# Fitting a minibinder to a VOC domain

A methionine beside a proline–glycine loop is the landmark of this site on a VOC domain-containing protein from Actinomycetota. Around it, the target's strands offer greasy side chains, tyrosines and a few polar groups to a helical minibinder of 67 residues.

Target sequence: MGQPIVHFEILGKDHAAIRDFYAAQFGWGMQEAMEGYTLVTTAEGSVAGAVGTPPEGLDRMVTLYIQVDSIDDALASIAKAGGATVVPRTVIPGMVTYAQFTDPAGNVVGLVESEMPAAE

Starting binder: SAEEALKRFLELLKEAGLSDEEIKKVEEALEEAKKELPDEEAFRKEFHMYIRLFPIKIALKKREKKQ

Folding the sequences together gives this model.
């Protein structure tokens, strides 16, 4: 069974216009979490995401996050398959562990690691 | 202000269904970052990563419960 998509981001400089567009066109729910970052809810049983400002230096980006068991293993396999690491495995304490990579076409895509079991 | 933004974020986490224990871990991590980082801009960048990534934590928790 394939690894799930757990989140998406639609980012642009005029983030309010993007928010209003997707709400009007698809009926998605919008809840501003902070200035420049709005949480997006979609159909029940579907993936949720966000709309917001892009990373510095970019005008726009659409991306998604794939859950994996091990980011190190995934990035190594990705490198052999024509991708590259953009953001290495990074722990955000109390929150998640994530990374970002480019696929062979240059799309930036995110990875998130399953939370560690309490076995320790 | 940074203090007001942090307070609102912790309230958002509670509304999103994080436990008091999970919220305490986030608060402690952000307070540590506030002490360790050199200025307000550096802390604000770190804080924005928490805002950006917490929906993923919620999504991961939901998937773990399906086991």
């Amino acid at each position: 069974m394939g690894q799930p998509i757990v989140h998406f981001e639609i980012l642009g400089k005029d983030h309010a216009a993007i928010r209003d567009f997707y709400a009007a066109q698809f009926g998605w729910g919008m809840q501003e979490a902070m200035e420049g970052y709005t949480l997006v809810t979609t159909a029940e049983g579907s993936v949720a995401g966000a709309v917001g400002t892009p990373p510095e230096g970019l005008d726009r980006m659409v991306t998604l996050y794939i859950q994996v068991d091990s980011i190190d293993d995934a990035l190594a396999s990705i490198a052999k398959a024509g991708g590259a690491t953009v953001v290495p495995r990074t722990v955000i304490p109390g929150m998640v562990t994530y990374a970002q990579f480019t696929d062979p076409a240059g799309n930036v895509v995110g990875l998130v690691e399953s939370e560690m079991p309490a076995a320790e | 202000s940074a203090e007001e933004a942090l307070k609102r974020f912790l309230e958002l986490l509670k509304e999103a269904g994080l436990s008091d224990e999970e919220i305490k871990k986030v608060e402690e991590a952000l307070e540590e970052a506030k002490k360790e980082l050199p200025d307000e801009e550096a802390f604000r960048k770190e804080f924005h990563m928490y805002i950006r990534l917490f929906p993923i934590k919620i999504a991961l928790k939901k998937r773990e419960k399906k086991q």

The structures and binding outcomes here are all computer predictions, not measurements.

That methionine is target M95. At the start, the binder's helix 3 lies across the strands, helix 2 meets target P93 to M95, and helix 1 touches target A33. Each step edits the incumbent, the best design so far. Target residues are marked as such, and all others are the binder's.

## Helix 3 and the strands

Q: Is complex formation favoured or disfavoured by A5Q with M49Q?

A: Neither; predicted binding is about the same, and the incumbent stays. Position 5 only grazes target M34 either way. Q49 replaces packing against target Y98 with a hydrogen bond, perhaps an even trade.

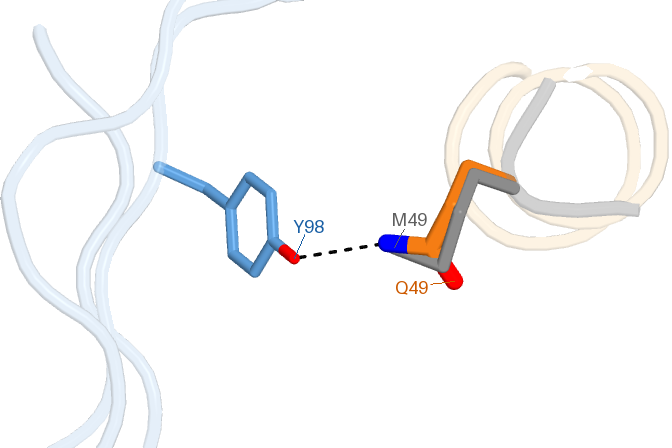
M49Q beside target Y98, with the old side chain gray, the new one orange and the target blue. These views use one predicted model apiece and draw its polar contacts as dashes; the text follows the consensus of the predictions, so the two can differ.

Q: Imagine the incumbent with only R52M and L60M changed. How would its affinity compare?

A: Lower, as modelled. R52 makes a salt bridge with target E9 and hydrogen bonds to target Y37 and Y65, whereas M52 merely rests against target Y37. M60 keeps target Q67 and V112 but loses target V6. Leaving the glutamate without its positive partner is a plausible cost, though neither edit is tested alone.

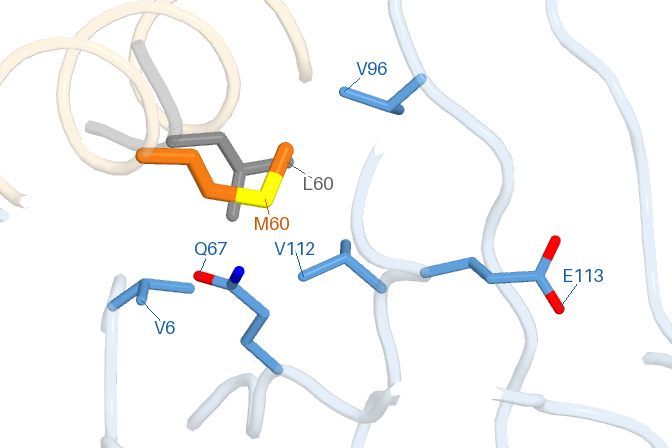
L60M among target V6, Q67 and V112.

Q: At a best estimate, do M49I, F54W and E64F strengthen, weaken or preserve binding?

A: They weaken it, by this prediction. I49 hardly reaches target Y98, where methionine packed. W54 adds bulk against the same partners, target L39 and M95, and Y50 loses its hold on target P93. F64 exchanges a like charge near target E115 for contact with target P117, apparently too little compensation.

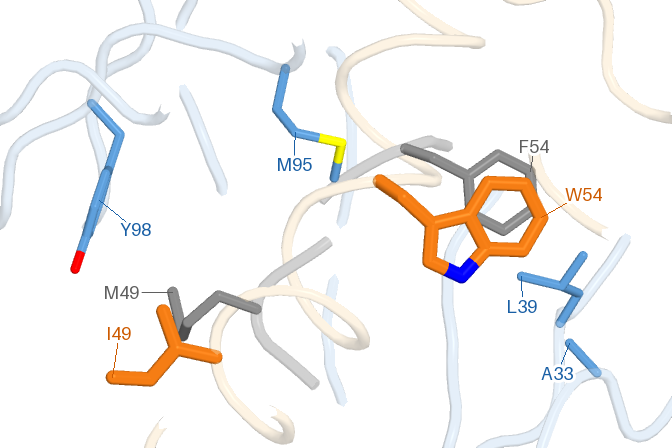
F54W and M49I with target L39, M95 and Y98.

## The strand from target Q31 to M34

Q: Are A16H, H48M and I51V tolerated without loss of affinity?

A: Yes, and predicted affinity even improves, so all three are kept. Positions 16 and 48 previously had no steady contact. Now H16 hydrogen-bonds to target Q31, as does E15, and M48 lies against target M34, a good match of flexible, nonpolar side chains. V51 still covers target M34 and Y37. The broader interface probably explains the gain.

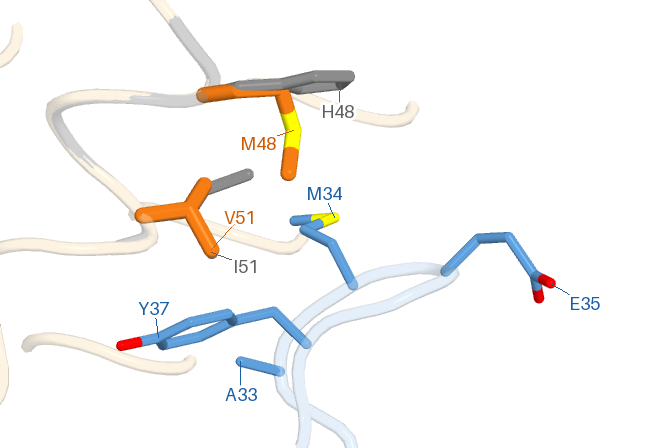
I51V and H48M near target M34 and Y37.

Q: Do F9L and L12N leave binding better or worse than the incumbent's?

A: Worse, the prediction says. F9 lay against target M34 and M95, and L12 against target A33; neither replacement makes a lasting contact. The hydrogen bonds to target Q31 also go, suggesting that these nonpolar side chains hold helix 1 in place.

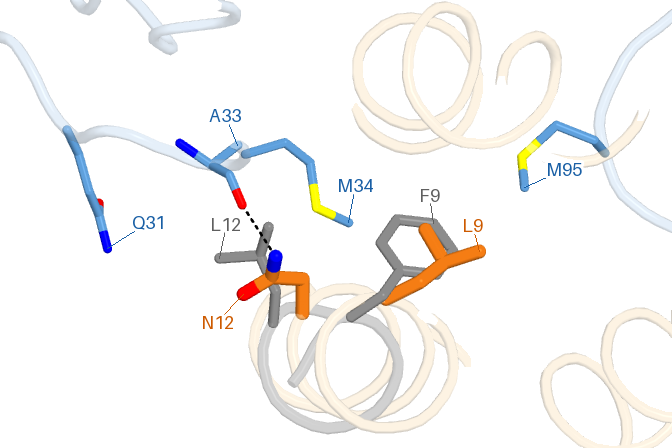
L12N and F9L with target Q31, A33, M34 and M95.

## The patch around target I92

Q: What verdict would you give R8S, L53R and R63N?

A: Unfavourable; computed binding goes down. R53 keeps leucine's partners, target I92, V96 and Y98, and hydrogen-bonds to the tyrosine, but a charge in so greasy a spot is probably costly. S8 loses a faint touch on target M34, and N63 trades packing against target P4 for a hydrogen bond to target Q67.

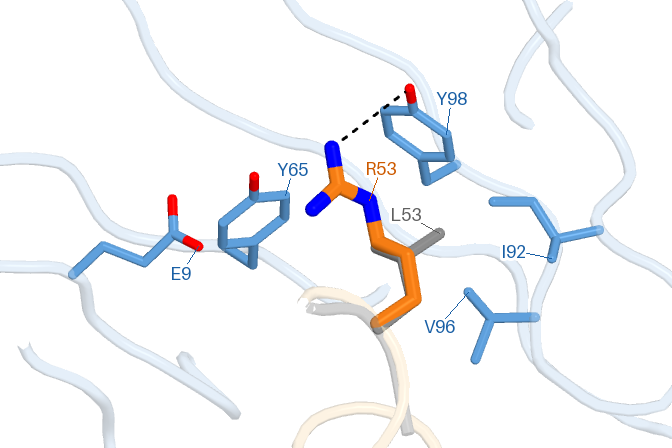
L53R among target I92, V96 and Y98.

Q: Is complex formation favoured or disfavoured by Y50F, L53A and I56L?

A: Favoured in the prediction, and this becomes the incumbent. F50 stays on target I92 and P93 without tyrosine's hydrogen bond to the backbone. A53 touches target I92 and M95, giving up target V96 and Y98. L56 picks up that valine while keeping target H7, Y65 and V112. A smaller residue at 53 may let the helix settle, but the credit belongs to the set.

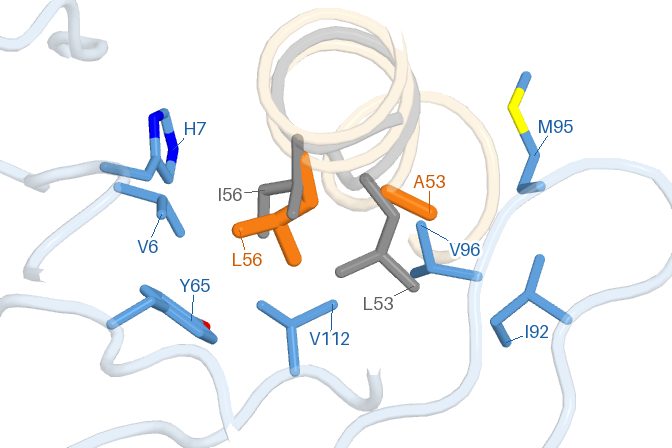
I56L and L53A with target H7, Y65, I92, M95 and V96.

Q: Suppose the incumbent gains only E22L, V26L and A53V. How would its affinity compare?

A: It is predicted to be much lower. V53 adds target V96 and Y98 to alanine's contacts, and L22 swaps a like charge near target E115 for contact with target G94. However, L26 and K25 lose that glycine, and A29 leaves target P93. Extra bulk may displace helix 2, and valine also suits a helix less well than alanine.

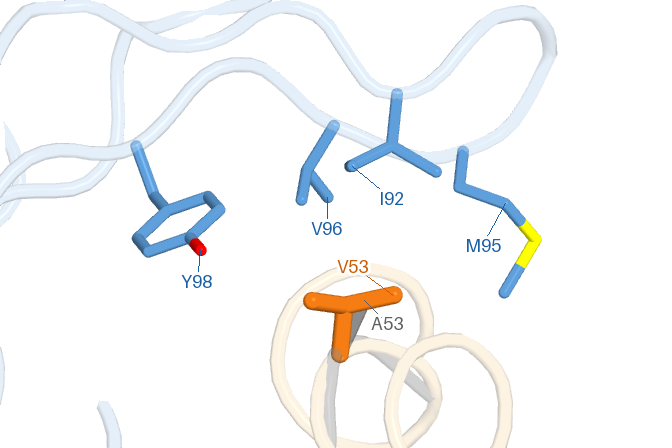
A53V among target I92, M95, V96 and Y98.

Q: Would you estimate that K25R, F50M and R63F strengthen, weaken or preserve binding?

A: They weaken it greatly, by the computed estimate. M50 keeps target I92 but shifts from target P93 to M95, perhaps missing the fit of a flat ring against proline. F63 touches target V6, abandoning target P4 and the hydrogen bond to target Q67. R25 meets target G94 as lysine did.

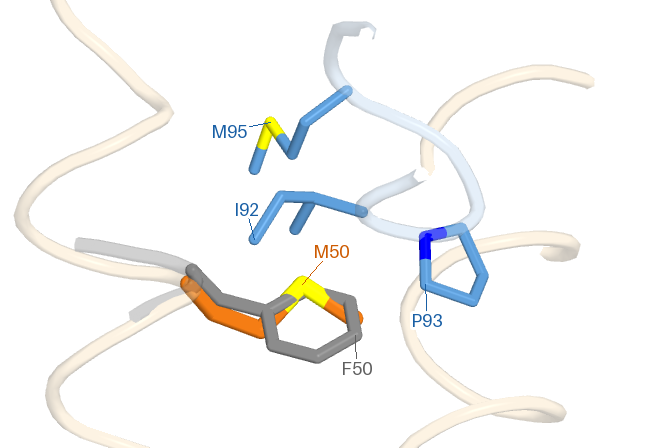
F50M beside target I92, P93 and M95.

## The flanks at target M34 and M95

Q: Are L18Q and F47A tolerated without loss of affinity?

A: No, predicted affinity is lost. A47 cannot reach target M34 as phenylalanine did, and Q18 loses leucine's slight contact with target G94 and M95. F54 also leaves target L39. Reduced nonpolar cover is the likely cause.

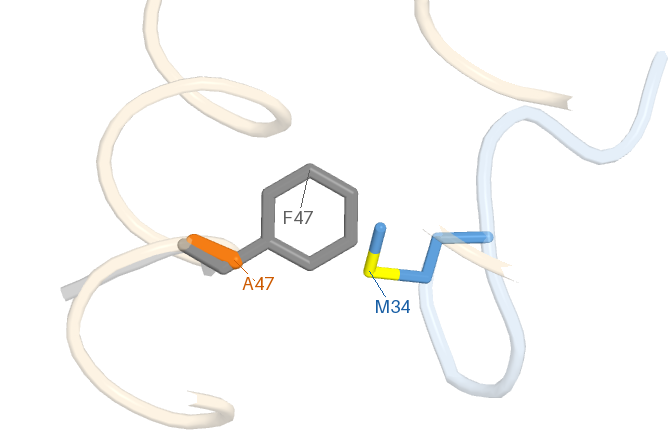
F47A beside target M34.

Q: Is binding better or worse than the incumbent's after R8K, L12F and A53G?

A: Worse, as computed. Position 8 has no steady contact either way, and F12 extends from target A33 to target Q31 and L39. G53, though, only brushes target I92 and M95, where alanine packed. Losing that methyl group and loosening the helix may outweigh the added contacts.

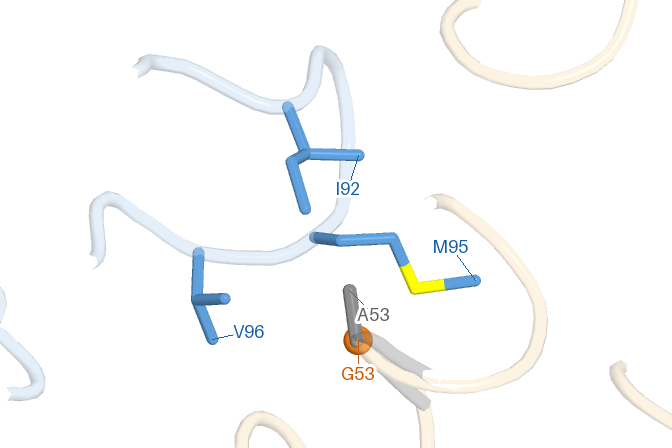
A53G near target I92, M95 and V96.

Q: What is your verdict on K25Q, K57S and R63F?

A: Unfavourable; modelled binding falls. S57 hydrogen-bonds to the backbone of target M95 but gives up target V96 and the salt bridge to target E115. Q25 adds a hydrogen bond to the backbone of target G94. F63 lies against target P4, V6 and Q67 without arginine's hydrogen bond. The new bonds seem a poor exchange for the long, positive side chains.

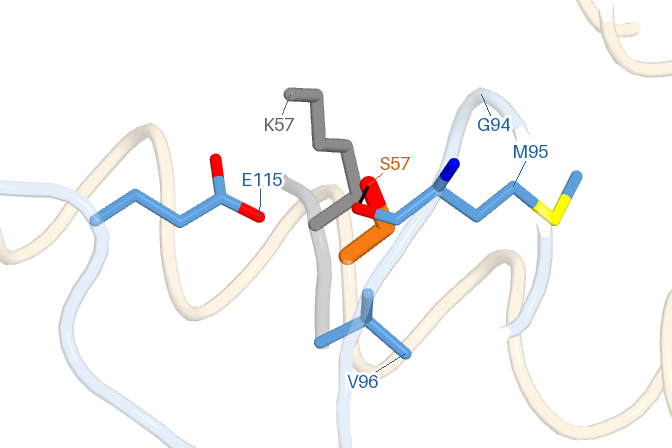
K57S with target M95, V96 and E115.

Q: Do R8D and F50L favour or disfavour complex formation?

A: They strongly disfavour it, in the prediction. Neither residue at 8 holds the target steadily. L50 only skims target I92 and P93, where the ring sat firmly, and helix 2 loses contacts with target P93 and G94. This again suggests a need for a ring at 50, though the charge reversal at 8 could contribute.

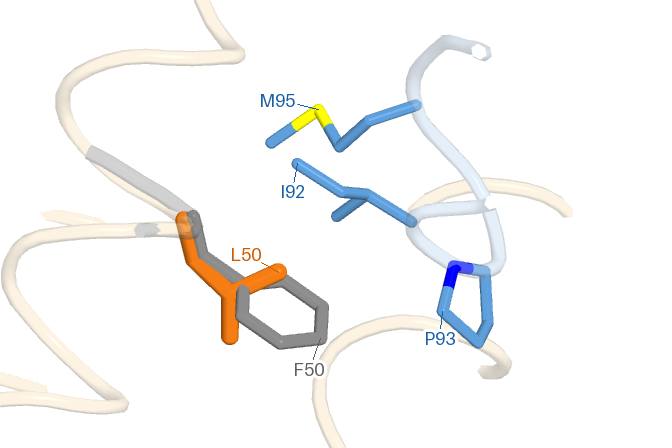
F50L beside target I92, P93 and M95.

Q: Picture a binder differing from the incumbent only by F47L and F54M. How would its affinity compare?

A: Higher, as predicted, and both edits are carried forward. L47 keeps target M34, while M54 keeps target L39 and lets go of target M95. On helix 1, L12 and E15 gain target Q31, and H16 gains target L39. Slimmer side chains may allow that helix to sit closer.

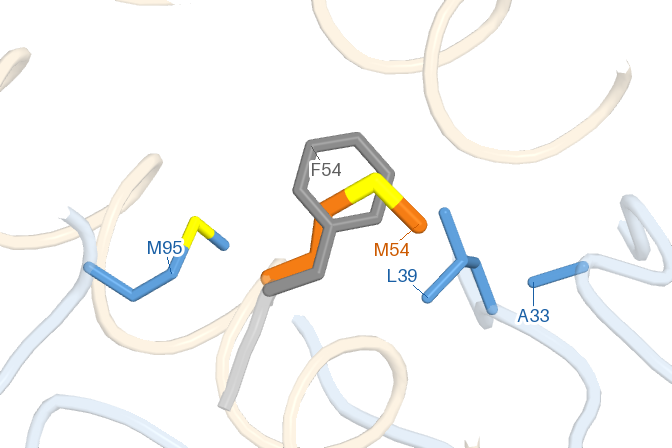
F54M among target A33, L39 and M95.

Q: What is your estimate for E4A, F50Y and I58V: is binding strengthened, weakened or preserved?

A: Preserved, by this prediction, so the incumbent stays. Positions 4 and 58 make no steady contact before or after. Y50 covers target I92, P93 and M95 just as F50 now does, suggesting that the ring matters more than the hydroxyl.

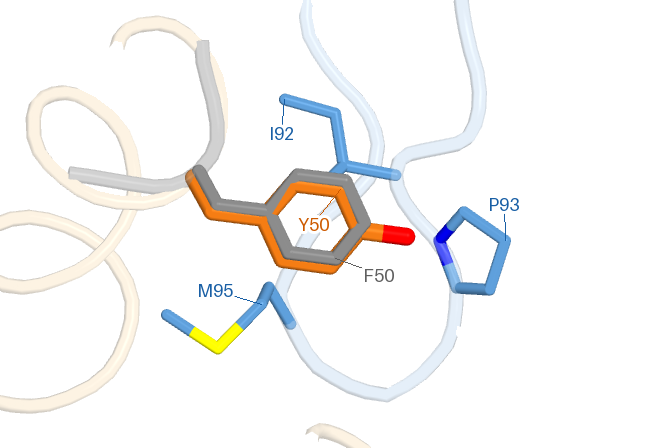
F50Y beside target I92, P93 and M95.

Q: Can the binder take L47I, M48Y and P55E without losing affinity?

A: No, predicted affinity drops sharply. I47 retains target M34, and Y48 adds hydrogen bonds to target T53 and the backbone of target G36. But E55 loses proline's contact with target Y37 and sets a charge against target H7 and L39, while helix 1 loses contacts with target Q31 and M95. Partly burying an acid may cost more than the new bonds return.

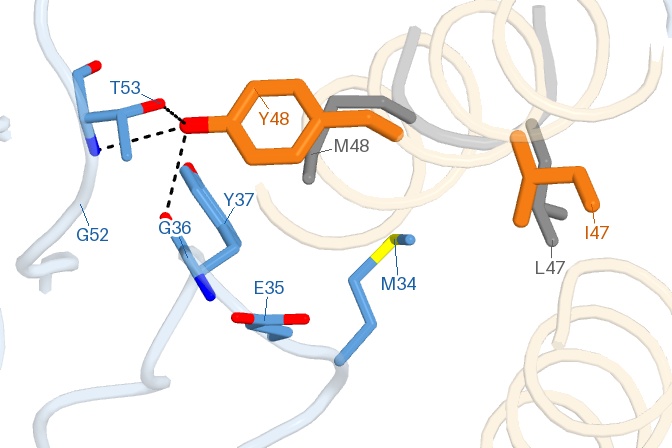
M48Y and L47I with target M34, G36, Y37 and T53.

Q: Do L12I and L47Y leave binding better or worse than the incumbent's?

A: Far worse, as modelled. I12 keeps leucine's partners, target Q31 and A33. Y47 scarcely meets target M34, R44 loses that methionine too, and H16 leaves target L39. Poorer packing on this flank may contribute, but the contacts do not fully explain so large a drop.

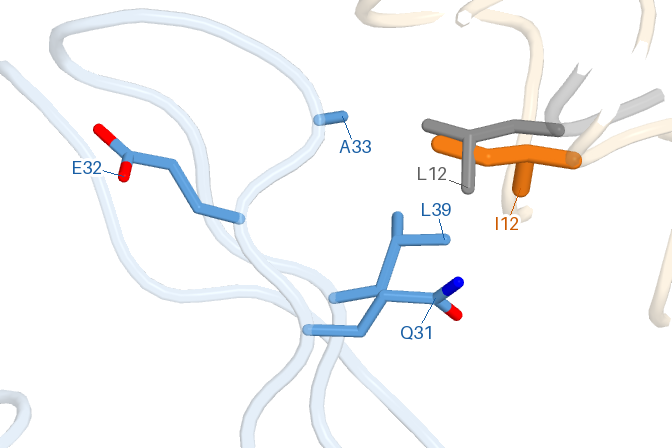
L12I near target Q31, A33 and L39.

## The whole interface

The best design is the incumbent formed by F47L and F54M, which also carries A16H, H48M, Y50F, I51V, L53A and I56L. It is predicted to bind far better than the start, and its interface is modelled with confidence.

Final binder: SAEEALKRFLELLKEHGLSDEEIKKVEEALEEAKKELPDEEAFRKELMMFVRAMPLKIALKKREKKQ

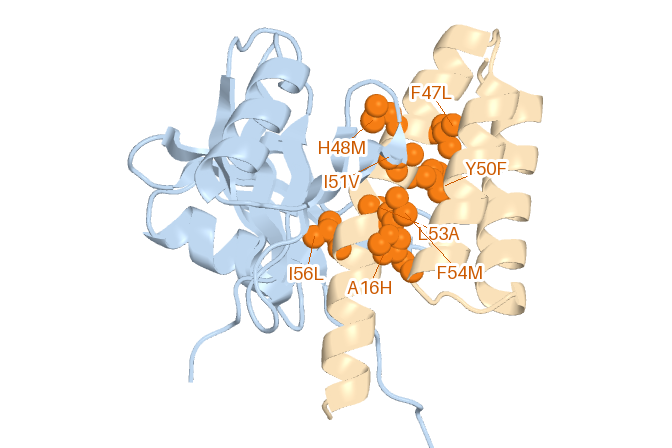
The final complex, with the target pale blue, the binder pale orange and side chains that differ from the start as orange spheres.

Because the edits come in groups, preferences at single positions are inferences. The predictions favour a mostly nonpolar face on helix 3, with each side chain sized to its place: phenylalanine or tyrosine at 50 against target I92 and P93, alanine at 53, and leucine at 56 among target H7, Y65, V96 and V112. L47, M48, V51, M54 and P55 cover target M34, Y37 and L39. F9 and L12 add nonpolar support from helix 1, and compact V26 and A29 fit against the proline–glycine loop.

Around that face, the predictions favour matched polar partners: R52 with target E9, K57 with target E115, R63 with target Q67, and E15 and H16 with target Q31.

They disfavour designs that remove those positive side chains, put a charge at 53 or 55, lose the ring at 50, or replace A53 with glycine or valine. Alanine or tyrosine at 47 and tryptophan at 54 also appear only in weaker predicted binders. Added contacts alone are a poor guide, especially when helix 1 or helix 2 loses its hold in exchange.